Substitutions in an antibody Fv directed at an ArnR1-like protein

The target was an ArnR1-like winged helix-turn-helix domain-containing protein from Nitrososphaerota, with the sequence: MKNRSDIEVMASILRSATNGWEYKTSMMNTAAISHSQLIRYLAIGIEKELIEYSGTTGLYRTTESGVFYLRKYEQMVSMLPSVPEILDLEKDPDSPKSPDHVYSSVS

The starting Fv, its heavy (HC) and light (LC) chains each numbered sequentially, was: VH: QVQLVQSGAEVKKPGSSVKVSCKASGGTFSKSAYSWVRQAPGQGLEYLGYIDAYNGITNYNEKFKGRVTITADKSTSTAYMELSSLRSEDTAVYYCARENETPKTPPSAFEVWGQGTMVTVSS VL: DVVMTQSPLSLPVTLGQPASISCRSSQSLLDELARLFRNWFQQRPGQSPRRLIYKVSKLASGVPDRFSGSGSGTDFTLKISRVEAEDVGVYYCMQDYEQPFTFGQGTKLEIK

This is the structural model for those sequences.
């Protein structure tokens, strides 16, 4: 389990609803967060006009401003070492770890 | 700019049906949802349901489910609301409303309203 | 269904004076999002309704800034800083978070 910044989690939520109307459970799964966390991020996103909600359908969609937020997020990330670069510096050649599954870990 | 023009007033007997039309001009008919709301004389507003004009999906207020049918005709850019088994308490002005089609505002029902259609149910 | 309760139901106001209308939702809110989807509509005599306020406090296009909205918990308020003659009509609160959408009973604003 890794700690993600609020900015990273928000970006994951917004990315999941960029190509169409999306339901909460899908966004929850994509961002790997709890329902209560999702509700808090959605409240912020709606207040900042980054994501919109339709009471008619019960679905969410990233706004034009949300896409702009995503582009700025991606620009900021490109100015920092990537996670693979960080992992390469710390990589043990005999690491016991197989490719991680989203849901699975060796007990 | 989208405008919604509704059919004229109707007088109906109890037990009959009424079908009110709502013709859209300006904008794109099939890119919006069309909602119906009614207002009895001297009373407040009551939501009936909607149709998504693109895919035909409807949702009806449970109070009216079984009596209300909302349809859309893409070829004439017209939404319809039909209410069956009319009663005197169905006497009301019936409004259609839809989302505004601006690229900079979030879609929201009730941005554009028709002029209303008076339906009177009396014996 | 979410019940929207307005107060007052009748509001006589002197021209140029402020006016305030309150609305309370019955909804036992399971999440914070429901509170964001609160609206105010105005219906002038003989006209269709029009939206004044959405998302509690945001002015709809073409609505003068003497109108404002605010909210706390299940309560939210429409204010008119100075009532003008064209403000006569009935004002409705509405929630558009949960189907079926529901309106308050209306507040009739009149010039006394």
């Amino acid at each position: 389990m890794k700690n993600r910044s609020d900015i990273e989690v928000m970006a994951s939520i917004l990315r999941s609803a960029t190509n169409g109307w999306e339901y909460k459970t899908s966004m929850m799964n994509t961002a790997a967060i709890s329902h209560s966390q999702l509700i808090r991020y959605l409240a912020i996103g709606i207040e900042k006009e980054l994501i919109e909600y339709s009471g008619t359908t019960g679905l969410y969609r990233t706004t034009e401003s949300g896409v702009f937020y995503l582009r700025k997020y991606e620009q900021m990330v490109s100015m920092l070492p990537s996670v693979p670069e960080i992992l390469d510096l710390e990589k043990d050649p005999d690491s016991p770890k197989s490719p991680d599954h989203v849901y699975s870990s060796v007990s | 700019q989208v405008q919604l023009v509704q059919s004229g007033a109707e007088v109906k007997k109890p037990g009959s049906s009424v079908k009110v039309s709502c013709k859209a001009s300006g904008g794109t008919f099939s890119k919006s949802a069309y909602s119906w709301v009614r207002q009895a004389p001297g009373q407040g507003l009551e939501y009936l349901g909607y149709i998504d004009a693109y895919n035909g999906i409807t949702n009806y207020n449970e109070k009216f489910k079984g009596r209300v049918t909302i349809t859309a005709d893409k070829s004439t850019s017209t939404a319809y609301m039909e209410l069956s088994s009319l009663r005197s308490e169905d006497t009301a002005v019936y409004y259609c409303a839809r989302e505004n089609e601006t690229p900079k505002t979030p879609p929201s029902a009730f941005e554009v309203w028709g002029q209303g259609t008076m339906v009177t149910v009396s014996s | 269904d979410v019940v929207m309760t307005q107060s007052p139901l009748s509001l006589p106001v002197t021209l140029g004076q402020p006016a305030s209308i309150s609305c309370r939702s019955s909804q036992s809110l399971l999440d914070e999002l429901a509170r964001l989807f609160r609206n105010w509509f105005q219906q002038r005599p003989g006209q269709s309704p029009r939206r004044l306020i959405y998302k509690v406090s945001k002015l709809a296009s073409g609505v003068p800034d003497r109108f404002s909205g605010s909210g706390s918990g299940t309560d939210f308020t429409l204010k008119i800083s100075r009532v003008e003659a064209e403000d006569v009509g009935v004002y409705y609160c509405m929630q558009d978070y949960e189907q079926p959408f529901t309106f308050g009973q209306g507040t009739k604003l009149e010039i006394k």

All structures and effects described here came from comparing computational predictions, and none was measured.

The first candidate, HC Pro107Ala, was predicted to perform like the starting design, which was retained. The proline, in CDR-H3, rested against target Trp21 and Glu52. Alanine still met Trp21, reached Ser54 and formed a backbone hydrogen bond with Glu52, which may have offset the loss of the ring.

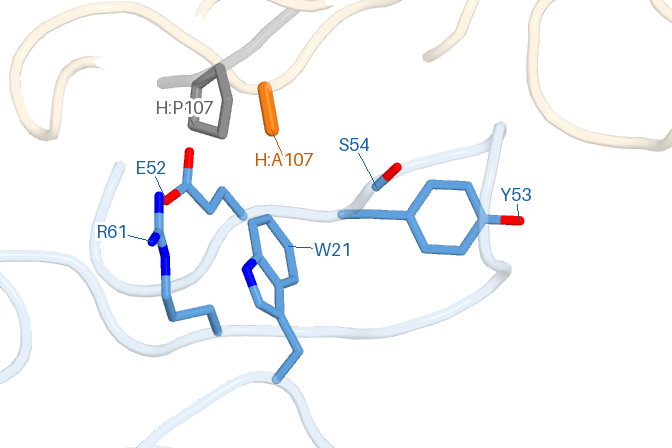
HC Pro107Ala near target Trp21, Glu52 and Ser54, with the old side chain in gray, the new one in orange and target residues in blue. Throughout, dashed lines are the polar contacts of just the one model drawn; the text follows the consensus of the predictions, so the two can differ.

Once LC Leu36Tyr was introduced, the Fv became a far weaker binder in the prediction. This CDR-L1 leucine had lain against Ala43 and Glu47 on a target helix. The candidate could not be placed reliably on the target, so crowding by the larger aromatic ring was only a possible explanation.

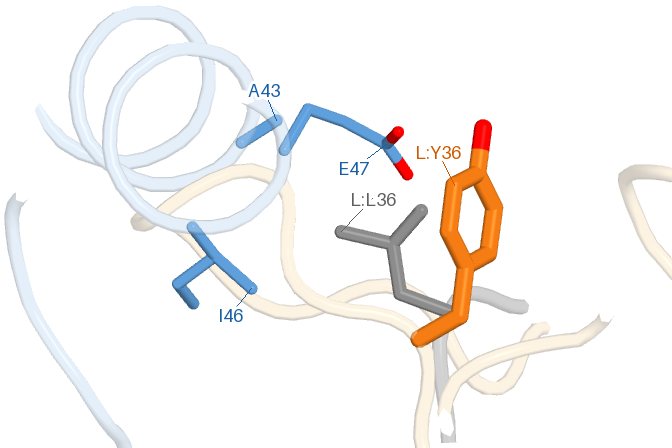
LC Leu36Tyr, overlaid on the earlier design's pose, with target Ala43, Ile46 and Glu47.

Given LC Leu33Phe, binding was expected to be greatly diminished. The leucine, also in CDR-L1, occupied a hydrophobic patch formed by target Ile39, Leu42, Ala43 and Tyr60. No dependable pose emerged with phenylalanine. Since both residues are nonpolar, size or shape was the likelier difficulty.

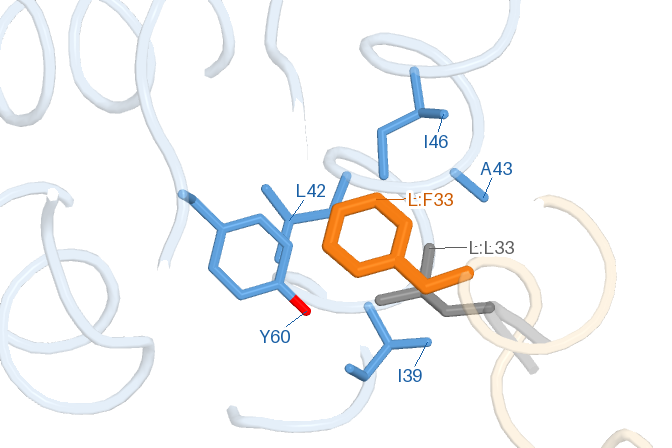
LC Leu33Phe, overlaid on the earlier design's pose, with target Ile39, Leu42, Ala43 and Tyr60.

LC Asp31Tyr weakened predicted binding to the target. The aspartate, in CDR-L1, only grazed target Lys24 and Ile39, and the placement of the tyrosine candidate was uncertain. The substitution removed a negative charge near a lysine and added bulk, but the contacts did not establish a cause.

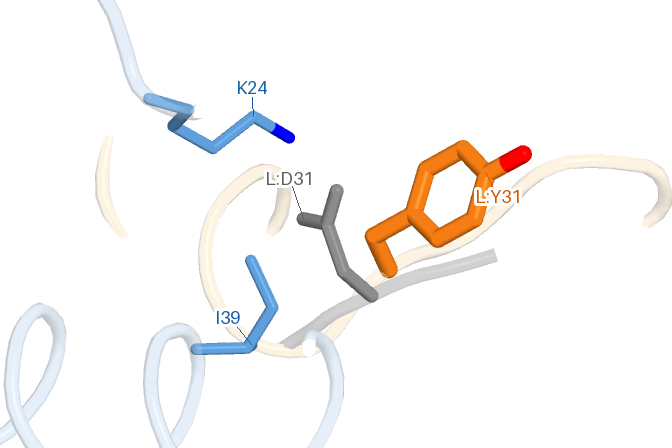
LC Asp31Tyr beside target Lys24 and Ile39.

When HC Pro107Gly was assessed, the modelled candidate underperformed the starting design, still the best so far. Where proline had pressed against target Trp21 and Glu52, glycine merely brushed Glu52, Tyr53 and Ser54. As alanine had been tolerated, the position seemed to need at least a small side chain, either to meet Trp21 or to limit loop flexibility.

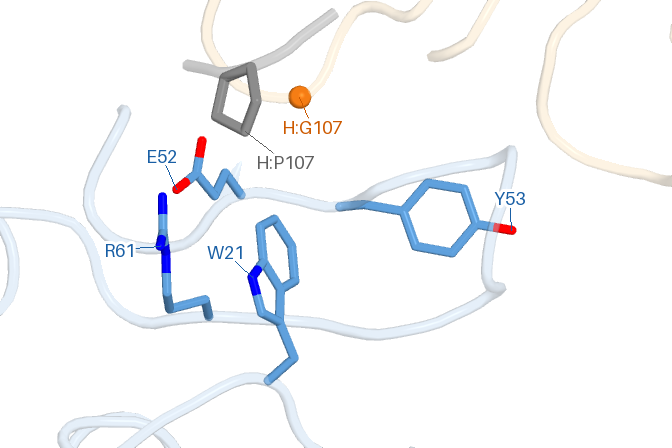
HC Pro107Gly with target Trp21, Glu52 and Tyr53.

With HC Glu101Leu in place, the Fv became a far tighter predicted binder, and the substitution was carried forward. The CDR-H3 glutamate had made no lasting contact, whereas leucine lay against target Trp21 and formed backbone hydrogen bonds with Trp21 and Arg61. A nonpolar side chain plausibly suited the indole ring better than a carboxylate did, helping the loop settle.

Elsewhere, HC Ala33, Tyr50 and Glu99 gained packing against target Thr56, Thr57 and Ser54, respectively. HC Tyr50 gave up its hydrogen bond to the target Thr56 backbone, and LC Leu33 drew away from target Ala43 and Tyr60.

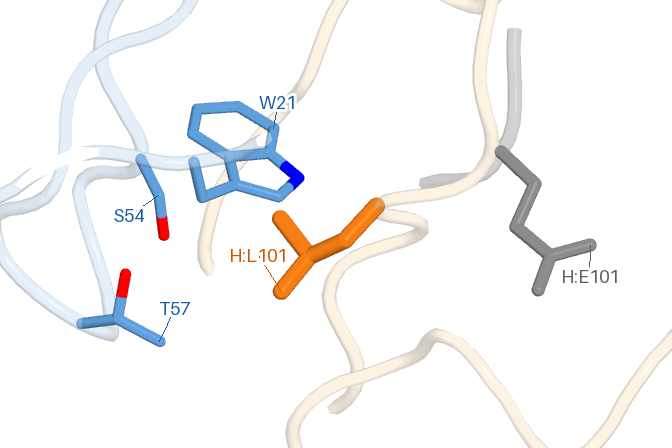
HC Glu101Leu with target Trp21, Ser54 and Thr57, the old binder superimposed on the new pose.

Given HC Ile57Glu, the model expected essentially unaltered binding relative to the best design so far, and isoleucine was kept. This CDR-H2 residue had scarcely reached target Tyr23, while glutamate both leaned on it and hydrogen bonded to it. The cost of removing water from a charged group may have cancelled the benefit.

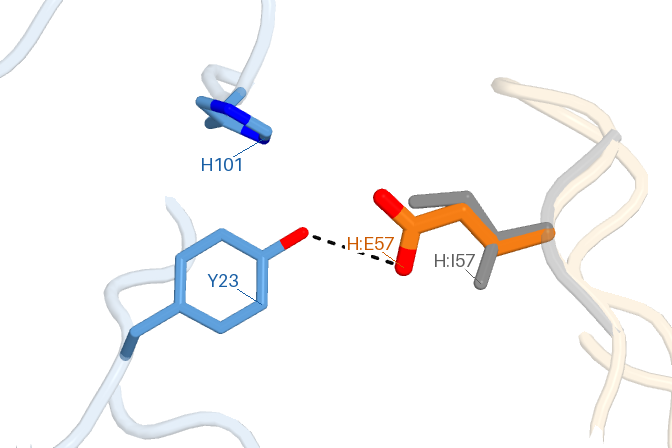
HC Ile57Glu with target Tyr23 and His101, the old binder superimposed on the new pose.

HC Thr102Ser strengthened computed binding and joined HC Glu101Leu in the best design so far. At this CDR-H3 position, threonine and serine each formed a backbone hydrogen bond with target Arg61, so the contacts did not explain the gain. Removing the branching methyl group might have eased the loop's conformation.

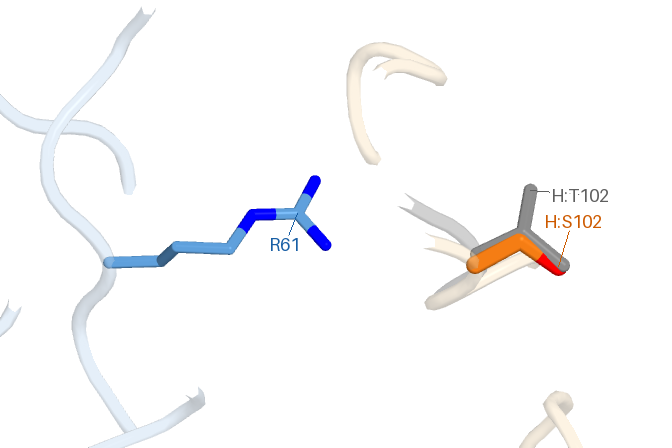
HC Thr102Ser beside target Arg61.

The LC Leu33Val candidate was predicted to underperform the best design so far. Leucine at this stage touched target Ile39, Leu42 and Ala43, as did valine, but the surroundings shifted. LC Leu36 lost a backbone hydrogen bond to target Tyr53, and LC Lys55 left target Ile46 and Tyr53, which were met instead by LC Phe37 and Tyr97, respectively. Together with the phenylalanine result, this suggested a patch suited to the length and shape of leucine.

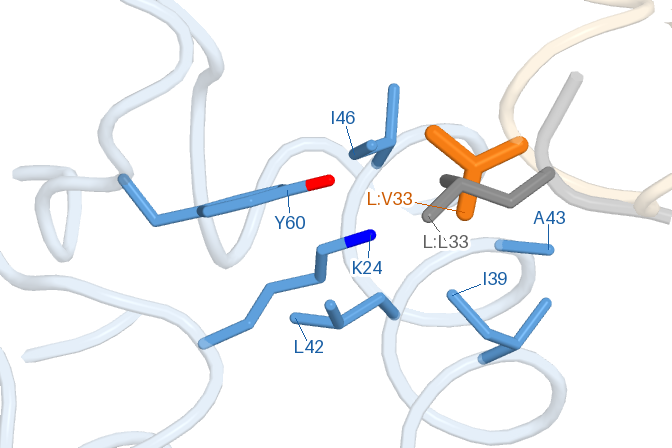
LC Leu33Val among target Ile39, Leu42, Ala43 and Ile46.

After LC Phe37Met was introduced, the modelled Fv bound neither more tightly nor more weakly, and phenylalanine stayed. Both side chains lay against target Tyr53 from CDR-L1, although with methionine LC Leu36 lost its backbone hydrogen bond to that tyrosine and LC Lys55 parted from target Ile46. A flexible hydrophobic chain could apparently stand in for the ring.

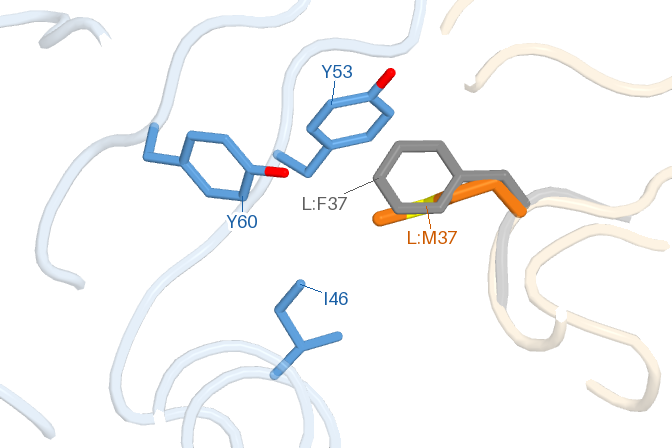
LC Phe37Met with target Ile46, Tyr53 and Tyr60.

For HC Pro103Tyr, the model expected diminished binding. The CDR-H3 proline had only skimmed target Arg61, whereas tyrosine packed against Arg61 and Glu64 and hydrogen bonded to the Glu64 backbone. LC Lys55 meanwhile lost contact with target Ile46. The added contacts did not account for the decline; proline may have mattered more for shaping the loop.

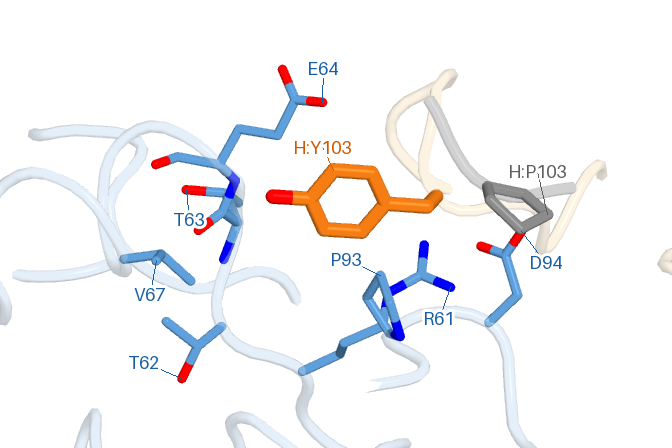
HC Pro103Tyr with target Arg61 and Glu64, the old binder superimposed on the new pose.

HC Leu101Ser greatly weakened predicted binding. Serine hardly reached target Trp21, and both the leucine's packing and its backbone hydrogen bonds to Trp21 and Arg61 disappeared. HC Ala33 and Glu99 also lost contacts around target Ser54 and Thr56, while several contacts of the starting design returned. With glutamate and serine both faring poorly, hydrophobic packing against Trp21 appeared to hold this backbone in place.

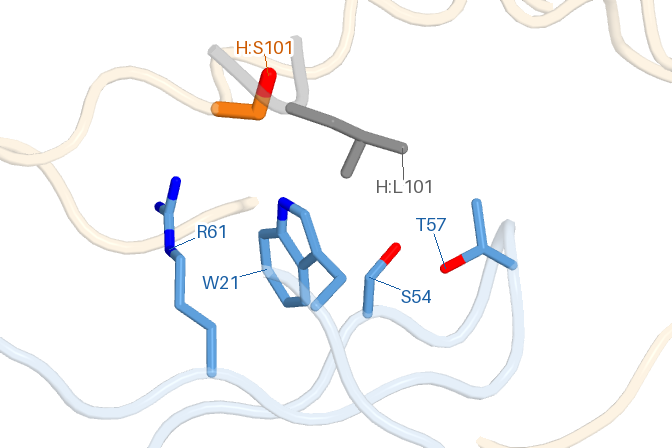
HC Leu101Ser with target Trp21, Ser54, Thr57 and Arg61.

On assessment, LC Leu36Gly fell far below the best design so far in computed binding. Leucine had covered target Ala43, Ile46 and Glu47 and formed a backbone hydrogen bond with Tyr53; glycine maintained none of this. LC Glu32, Phe37 and Tyr97 picked up contacts, but HC Ala33 and Glu99 lost some. Since tyrosine had also fared badly, the helix surface seemed to call for a medium-sized aliphatic residue.

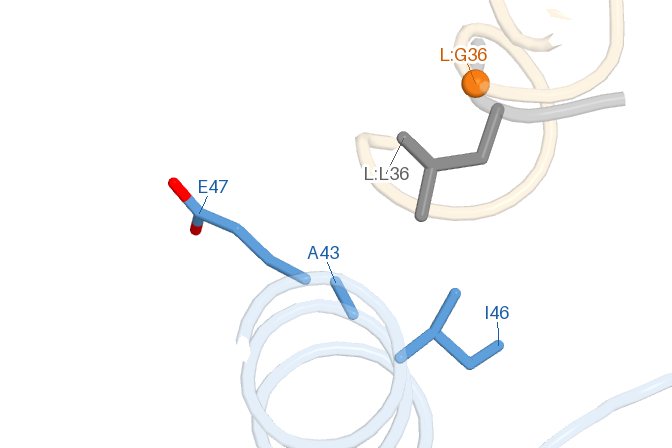
LC Leu36Gly beside target Ala43, Ile46 and Glu47.

Once HC Pro107Val was introduced, the Fv became a weaker predicted binder. Valine preserved the packing against target Trp21 and Glu52, and added contact with Ser54 and a backbone hydrogen bond to Glu52. However, HC Ala33 and Glu99 lost contacts around target Ser54 and Thr56, even as LC Phe37 and Tyr97 gained others. The branched side chain may have displaced its neighbours, whereas the smaller alanine had been tolerated, albeit in the starting design.

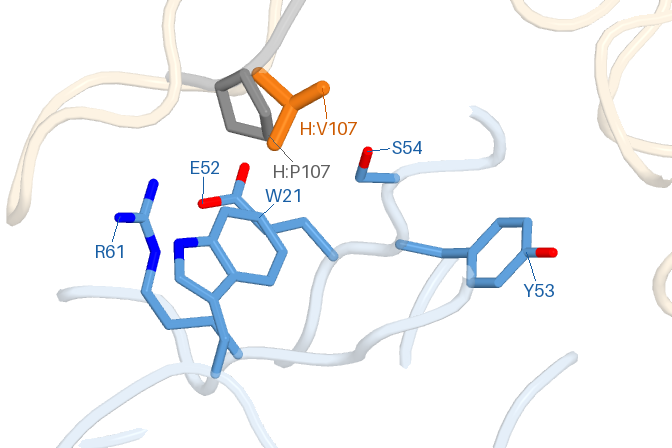
HC Pro107Val with target Trp21, Glu52 and Ser54.

Given LC Arg35Ser, binding was expected to diminish. The CDR-L1 arginine had formed a salt bridge with target Glu47, while the short, neutral serine made no persistent contact. Target Tyr53 also lost its backbone hydrogen bond with LC Leu36 and its packing with LC Lys55, suggesting that the charge pair helped position the light chain.

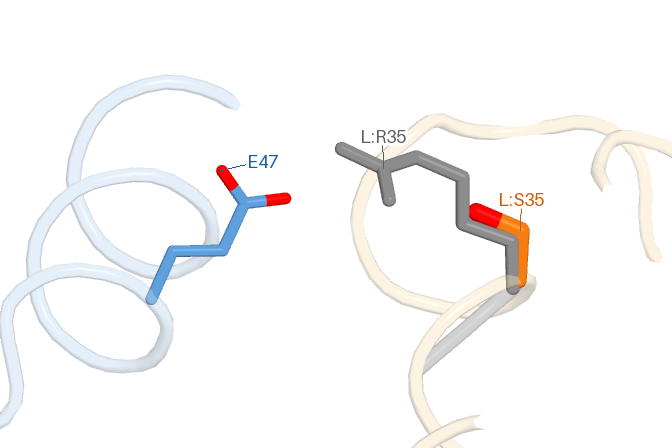
LC Arg35Ser beside target Glu47.

The best design overall carried HC Glu101Leu and HC Thr102Ser. It was predicted to bind far better than the starting design, through a confidently modelled interface, and its sequence was: VH: QVQLVQSGAEVKKPGSSVKVSCKASGGTFSKSAYSWVRQAPGQGLEYLGYIDAYNGITNYNEKFKGRVTITADKSTSTAYMELSSLRSEDTAVYYCARENLSPKTPPSAFEVWGQGTMVTVSS VL: DVVMTQSPLSLPVTLGQPASISCRSSQSLLDELARLFRNWFQQRPGQSPRRLIYKVSKLASGVPDRFSGSGSGTDFTLKISRVEAEDVGVYYCMQDYEQPFTFGQGTKLEIK

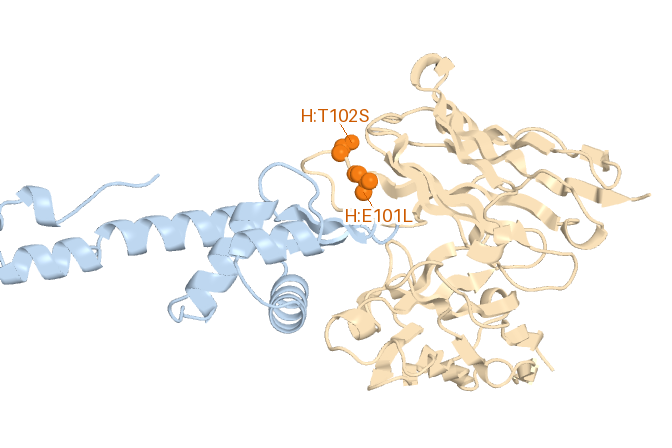
The final complex, with the target in pale blue, the binder in pale orange and the side chains changed by HC Glu101Leu and HC Thr102Ser as orange spheres.

In the heavy chain, the predictions favored a hydrophobic leucine at HC 101 against target Trp21, serine over threonine at HC 102, proline over tyrosine at HC 103, and a compact proline or perhaps alanine at HC 107. HC Leu101, Ser102 and Thr105 held target Arg61 through backbone hydrogen bonds. The target stretch from Ser54 to Thr57 was hydrogen bonded by HC Glu99 and flanked by HC Ala33, HC Tyr50 and LC Phe101, although these positions were never varied.

In the light chain, they favored leucines at LC 33 and 36 along the target helix from Ile39 to Glu47, arginine at LC 35 opposite Glu47, and phenylalanine or methionine at LC 37 against target Tyr53. They disfavored polar residues at HC 101, glycine or valine at HC 107, tyrosine at LC 31, and aromatic or smaller replacements for either light-chain leucine. New contacts with target Tyr23 or Glu64 brought no predicted benefit.